Designing a minibinder against an Ahrensia BON domain-containing protein

The starting design is a 91-residue minibinder that lays two helices along a helix and nearby loop of its target, a BON domain-containing protein from Ahrensia.

Target sequence: MVYKEPEFFGEPAGAAKGYEAKLEAQIAEALAVDGRVDAVDVEVTVTSGGHVILSGYLSQATEVQRCLDIASAVNGVENVQSHISIRVSNIVPE

Starting design: HMSMQQMQRMQRMMMIQRTQRKIKKLIKILKLHLRNMQRFMQEAQEEIAEGKASPEMRREYMELQRELIEIYFTLMKLLRMAQRELRMLLQ

Modelled complex:
Amino acid sequence: MVYKEPEFFGEPAGAAKGYEAKLEAQIAEALAVDGRVDAVDVEVTVTSGGHVILSGYLSQATEVQRCLDIASAVNGVENVQSHISIRVSNIVPE
Amino acid sequence: HMSMQQMQRMQRMMMIQRTQRKIKKLIKILKLHLRNMQRFMQEAQEEIAEGKASPEMRREYMELQRELIEIYFTLMKLLRMAQRELRMLLQ
Repeated sequence: MVYKEPEFFGEPAGAAKGYEAKLEAQIAEALAVDGRVDAVDVEVTVTSGGHVILSGYLSQATEVQRCLDIASAVNGVENVQSHISIRVSNIVPE
Repeated sequence: HMSMQQMQRMQRMMMIQRTQRKIKKLIKILKLHLRNMQRFMQEAQEEIAEGKASPEMRREYMELQRELIEIYFTLMKLLRMAQRELRMLLQ
């Protein structure tokens, strides 16, 4: 049998996204277990190559770097970007 | 002026609300994880059935399935712990 290039339909693109799903769940778990942050309103998006975007809301700007550090420590994460907003009712911490 | 008892009740209510939000978040994470895991397993099985998965890919898919199931049970443990914490707070 001759190896052929994957076709877009029915090819491993869907099954290959299982690796992104694993990484997303591992980051969400790590954020949930760390007692130093309240990450309930933080959303995790993982794209191919271990590129992670954290979005949503935090009440304190100091928590942003902690969430980035937590996500960066997960095996398979290549880089992490913050698109997190500070909630309007909480004035930007100094 | 709030009394000591009023402050303690307010703190307890804040802890209850925080724990309820954590539970809701864990349920949301679990629902998404289950959906993603089911989609992965279905698509991997279809690729295998169609002869599009090499032996190496099949081994990788089996290992990934095992890892996704392990994460599911870890998330369930976290949810049960948060639910227990809420019950303790409501006593």

On the binder's first helix, Arg21, Lys25 and Lys28 face an acidic patch made of target Asp38, Asp41 and Glu43. On its second, Leu64, Leu68, Ile71, Leu75 and Leu78 form a nonpolar stripe along the target helix. All structures and binding outcomes here are computed predictions, not measurements.

Q: What does the replacement L78H, on the second helix, do?

A: It is predicted to improve binding and becomes the working design. Leu78 rests against target Val33. Histidine keeps that contact and adds a hydrogen bond to target Glu29, so a polar ring may suit this boundary between nonpolar and charged surface.

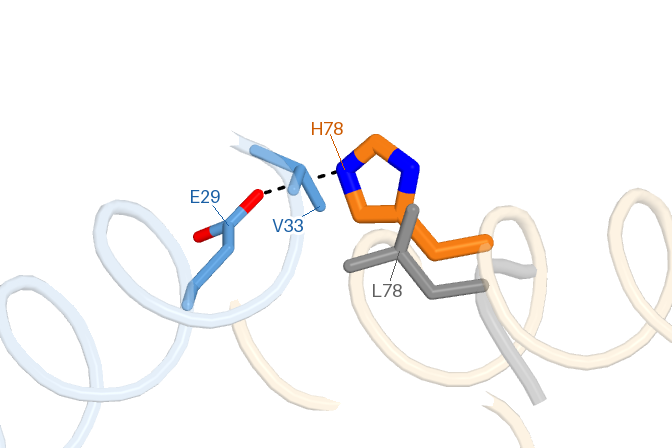
L78H, with the old side chain in gray, the new one in orange, and target Glu29 and Val33 in blue. Throughout, dashed lines are the polar contacts of just the one model drawn; only those that persist from model to model count as bonds in the text.

Q: How do E43A and H78A fare together?

A: Predicted binding is about the same, and neither is kept. On the first helix, binder Ala43 still touches target Lys17 but gives up glutamate's salt bridge to it. Ala78 loses the hydrogen bond to target Glu29. The contacts do not explain why these losses are tolerated.

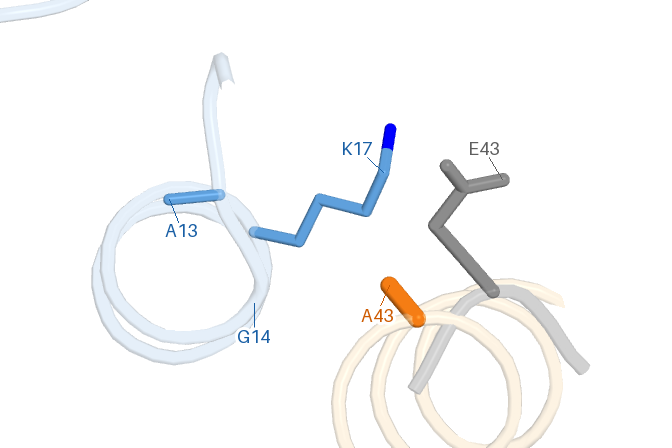
E43A beside target Ala13, Gly14 and Lys17.

Q: What about E43Q with L68G?

A: The pair scores below the working design and is dropped. Binder Gln43 keeps its neighbors but not the salt bridge, while Gly68 loses leucine's hold on target Ala21 and Lys22. The previous round tolerates losing that bridge, so the likelier cause is glycine, which leaves a gap and tends to loosen helices.

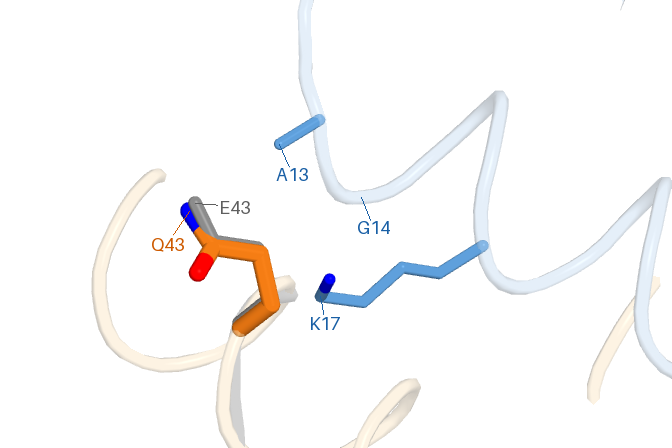
E43Q with target Ala13, Gly14 and Lys17.

Q: What happens with E43G and E60D?

A: Predicted binding is essentially unchanged, so the working design stays. Binder Gly43 only grazes target Ala13 and Gly14, and the shorter Asp60 on the second helix loses a hydrogen bond to target Tyr19. Neither glutamate appears essential.

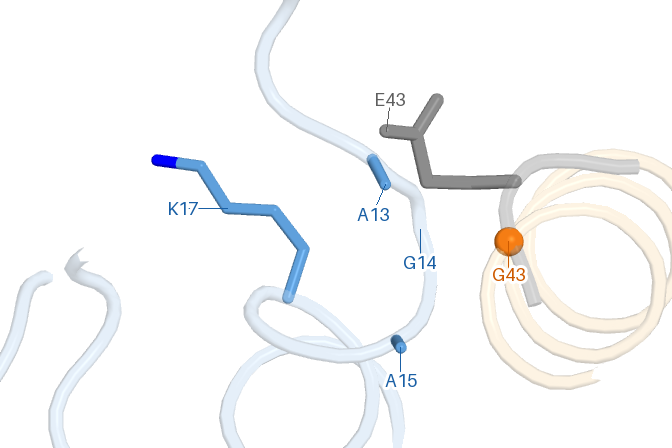
E43G near target Ala13, Gly14, Ala15 and Lys17.

Q: How does the design respond to L32A and T74S, one on each helix?

A: Predicted binding is improved, and both are carried forward. Thr74 only brushes target Glu29, whereas Ser74 hydrogen-bonds to it. Binder position 32 stays in faint contact with target Glu24, but binder Asn36 gains a hydrogen bond to that residue, perhaps because alanine leaves room. Either replacement could be responsible.

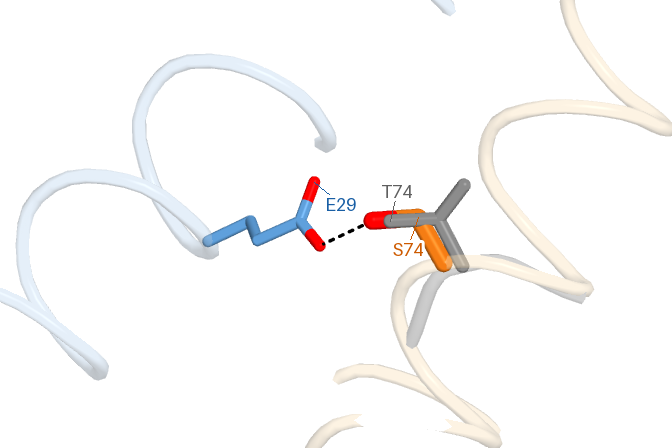
T74S next to target Glu29.

Q: What comes of R39K with L68A?

A: The combination is predicted to impair binding and is set aside. Lys39, on the first helix, puts a positive charge near target Lys17, which arginine scarcely reaches. Ala68 loses contact with target Ala21 and Lys22, and binder Asn36 loses its hydrogen bond. Repulsion may contribute, but both rounds that shrink Leu68 suggest its bulk matters.

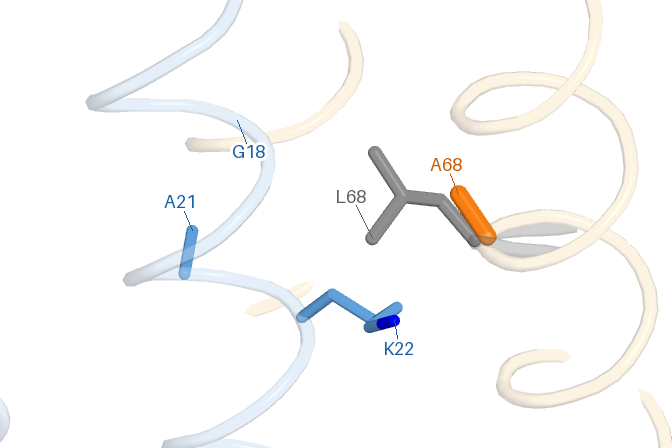
L68A opposite target Gly18, Ala21 and Lys22.

Q: What does A32R do on its own?

A: It scores level with the working design and is not adopted. Arginine forms a salt bridge with target Glu24, which alanine hardly touches. An exposed charge pair may only just repay the cost of displacing water and fixing a flexible side chain.

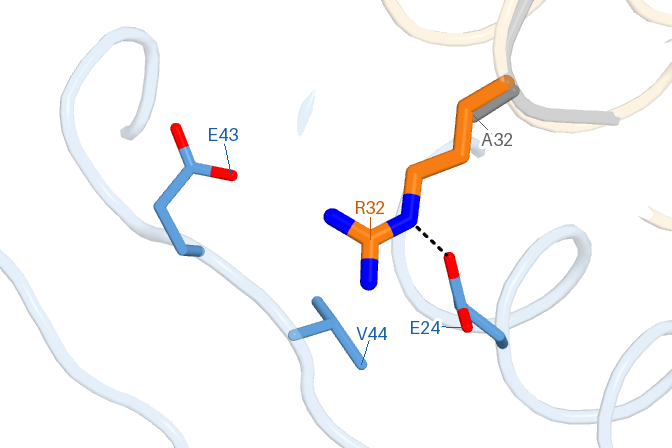
A32R with target Glu24, Glu43 and Val44.

Q: And K22R together with I71V?

A: Predicted binding holds steady, and neither is retained. Binder position 22, on the first helix, shifts from target Val33 to target Ala32. The smaller Val71 keeps contact with target Gln26 but loses target Lys22, so this part of the stripe seems to tolerate modest trimming.

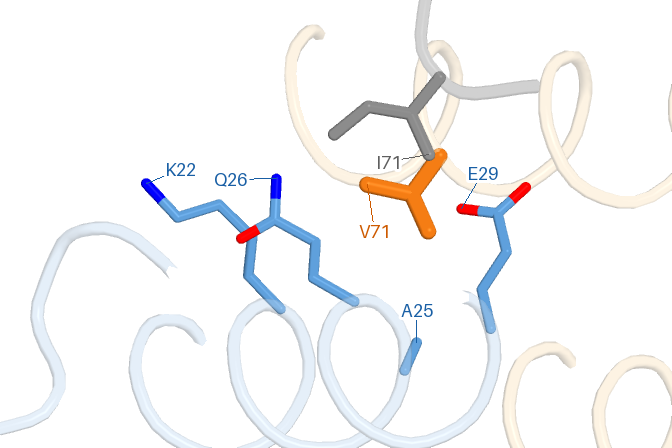
I71V facing target Lys22, Ala25, Gln26 and Glu29.

Q: How do E43A and H78A fare now that the binder carries Ala32 and Ser74?

A: They again leave predicted binding about the same and are not kept. The salt bridge to target Lys17 and histidine's hydrogen bond to target Glu29 disappear as before, suggesting that neither is indispensable.

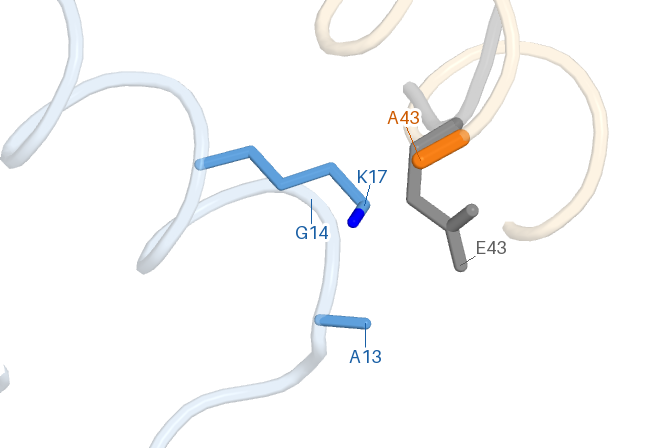
E43A alongside target Ala13, Gly14 and Lys17.

Q: What is the effect of E50A, near the end of the first helix?

A: Predicted binding is effectively unchanged, and binder Glu50 stays. Neither side chain makes lasting contact with the target, which probably explains the indifference.

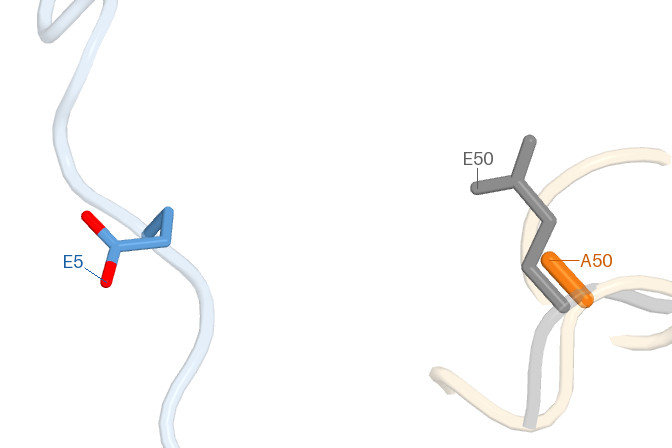
E50A shown with target Glu5.

Q: What follows from R21P and R39F, both on the first helix?

A: The variant scores far below the working design and is discarded. Beforehand, binder Arg21 pairs with target Asp38 and leans on Val40, while binder Arg39 skims target Lys17. The variant cannot be placed reliably on the target, so its contacts are unknown. Proline, which lacks the backbone hydrogen a helix needs, is a plausible cause, though Phe39 may share the blame.

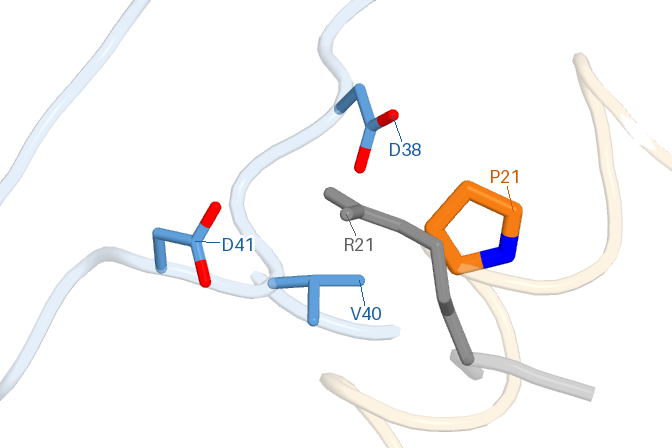
R21P laid onto the earlier design's pose, with target Asp38, Val40 and Asp41.

Q: How about R21G with I29L?

A: This pair scores on a par with the working design, which stays. Gly21 loses the salt bridge to target Asp38, and Leu29 meets target Ala28 just as isoleucine does. Losing arginine alone is therefore unlikely to explain the previous round.

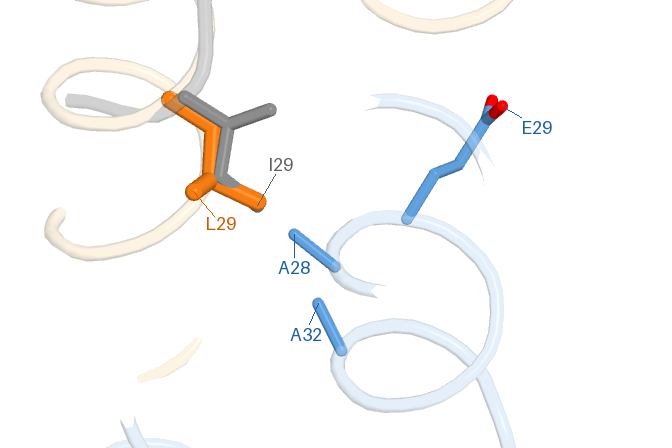
I29L near target Ala28, Glu29 and Ala32.

Q: What happens when I29T accompanies E43A?

A: The variant scores above the working design and takes its place. Thr29 still sits against target Ala28, and binder Ala43 touches target Lys17 without a salt bridge. Elsewhere, binder Arg21, Lys24 and Lys25 gain close contacts with target Asp38, Val40 and Ala32 respectively, although Lys25 loses its bonds to the Val40 backbone and target Glu43. Smaller side chains may let the first helix settle differently, but neither replacement can be credited alone.

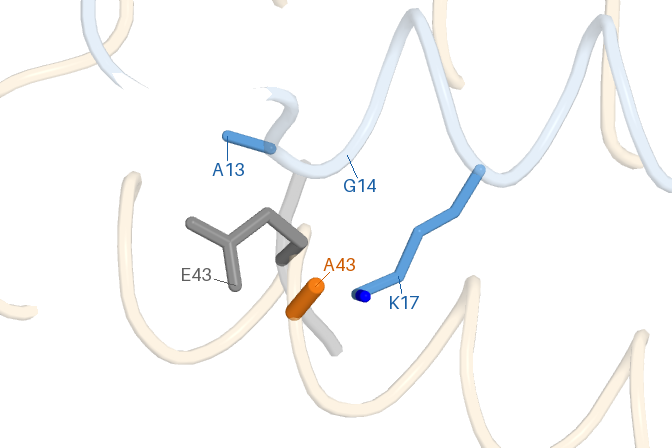
E43A and target Ala13, Gly14 and Lys17.

Q: What does L75Q do within the second helix's stripe?

A: It leaves predicted binding much as it is, and Leu75 remains. Glutamine preserves the contact with target Glu29 and adds a hydrogen bond to the backbone of target Ala25. Binder Lys28 meanwhile loses its salt bridge to target Glu43, possibly offsetting any gain.

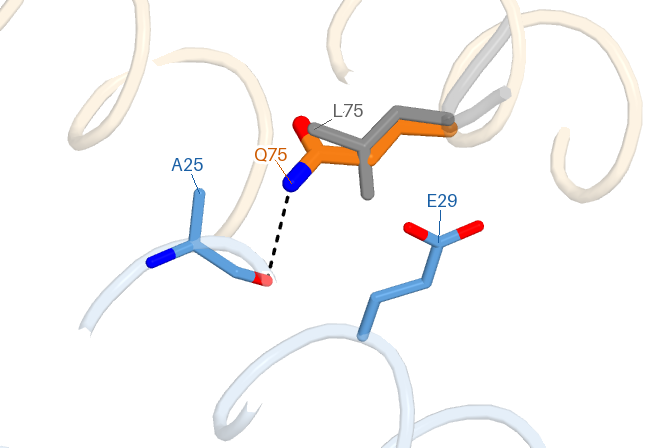
L75Q beside target Ala25 and Glu29.

Q: How do K24N and K28A, on the first helix, turn out?

A: Predicted binding is reduced, so both lysines stay. Lys24 lies against target Val40, while Lys28 bonds to that residue's backbone and pairs with target Glu43. Neither Asn24 nor Ala28 holds a steady contact, and binder Arg21 and Lys25 also lose interactions with the loop. Long, positive side chains appear to suit this acidic region, though the round cannot separate the two lysines.

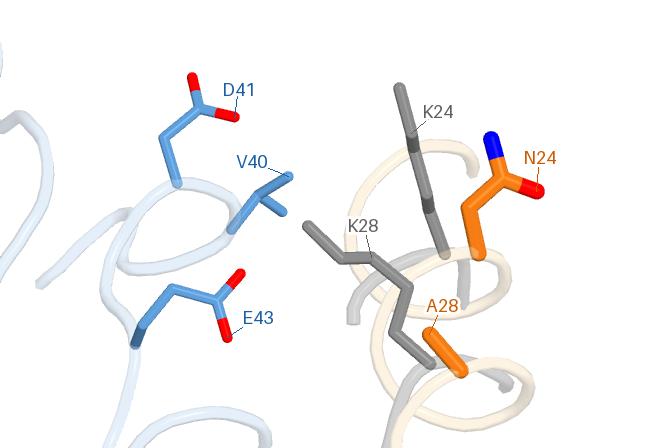
K28A and K24N with target Val40, Asp41 and Glu43.

Q: What is the result of H33F with Y61F?

A: Predicted binding shows no clear change, and neither is adopted. Phe33 on the first helix still meets target Ala25, and Phe61 on the second still covers target Gly14 and Ala15. The rings seem to matter more here than their polar atoms.

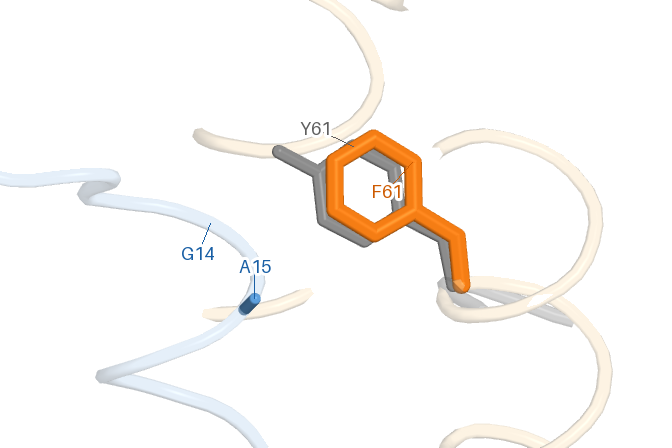
Y61F over target Gly14 and Ala15.

The best design overall carries I29T, L32A, E43A, T74S and L78H. It scores far above the starting design, and its interface is predicted with confidence.

Final design: HMSMQQMQRMQRMMMIQRTQRKIKKLIKTLKAHLRNMQRFMQAAQEEIAEGKASPEMRREYMELQRELIEIYFSLMKHLRMAQRELRMLLQ

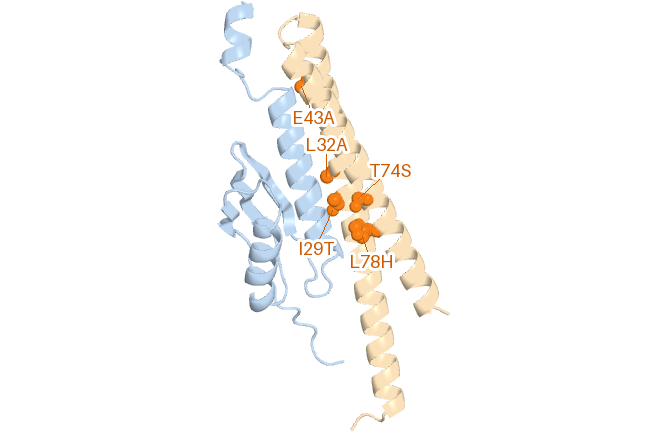
The final complex, with the target in pale blue, the binder in pale orange and side chains that differ from the start as orange spheres.

The predictions favor a binder that covers the target helix with nonpolar side chains at positions 40, 61, 64, 68 and 71. The best case for bulk is Leu68, against target Ala21 and Lys22. Near target Glu29 they favor hydrogen-bond donors, Ser74 and His78, although alanine at 78 is tolerated alongside E43A. Facing target Val40 and its acidic neighbors, they favor long, positive side chains, particularly the pair Lys24 and Lys28.

Small side chains fit at binder positions 29, 32 and 43, each introduced in a paired replacement, and an extra salt bridge or hydrogen bond does not by itself raise predicted binding. Judging from paired replacements, the predictions argue against shrinking Leu68, removing Lys24 and Lys28 together and, most strongly, combining proline at 21 with phenylalanine at 39.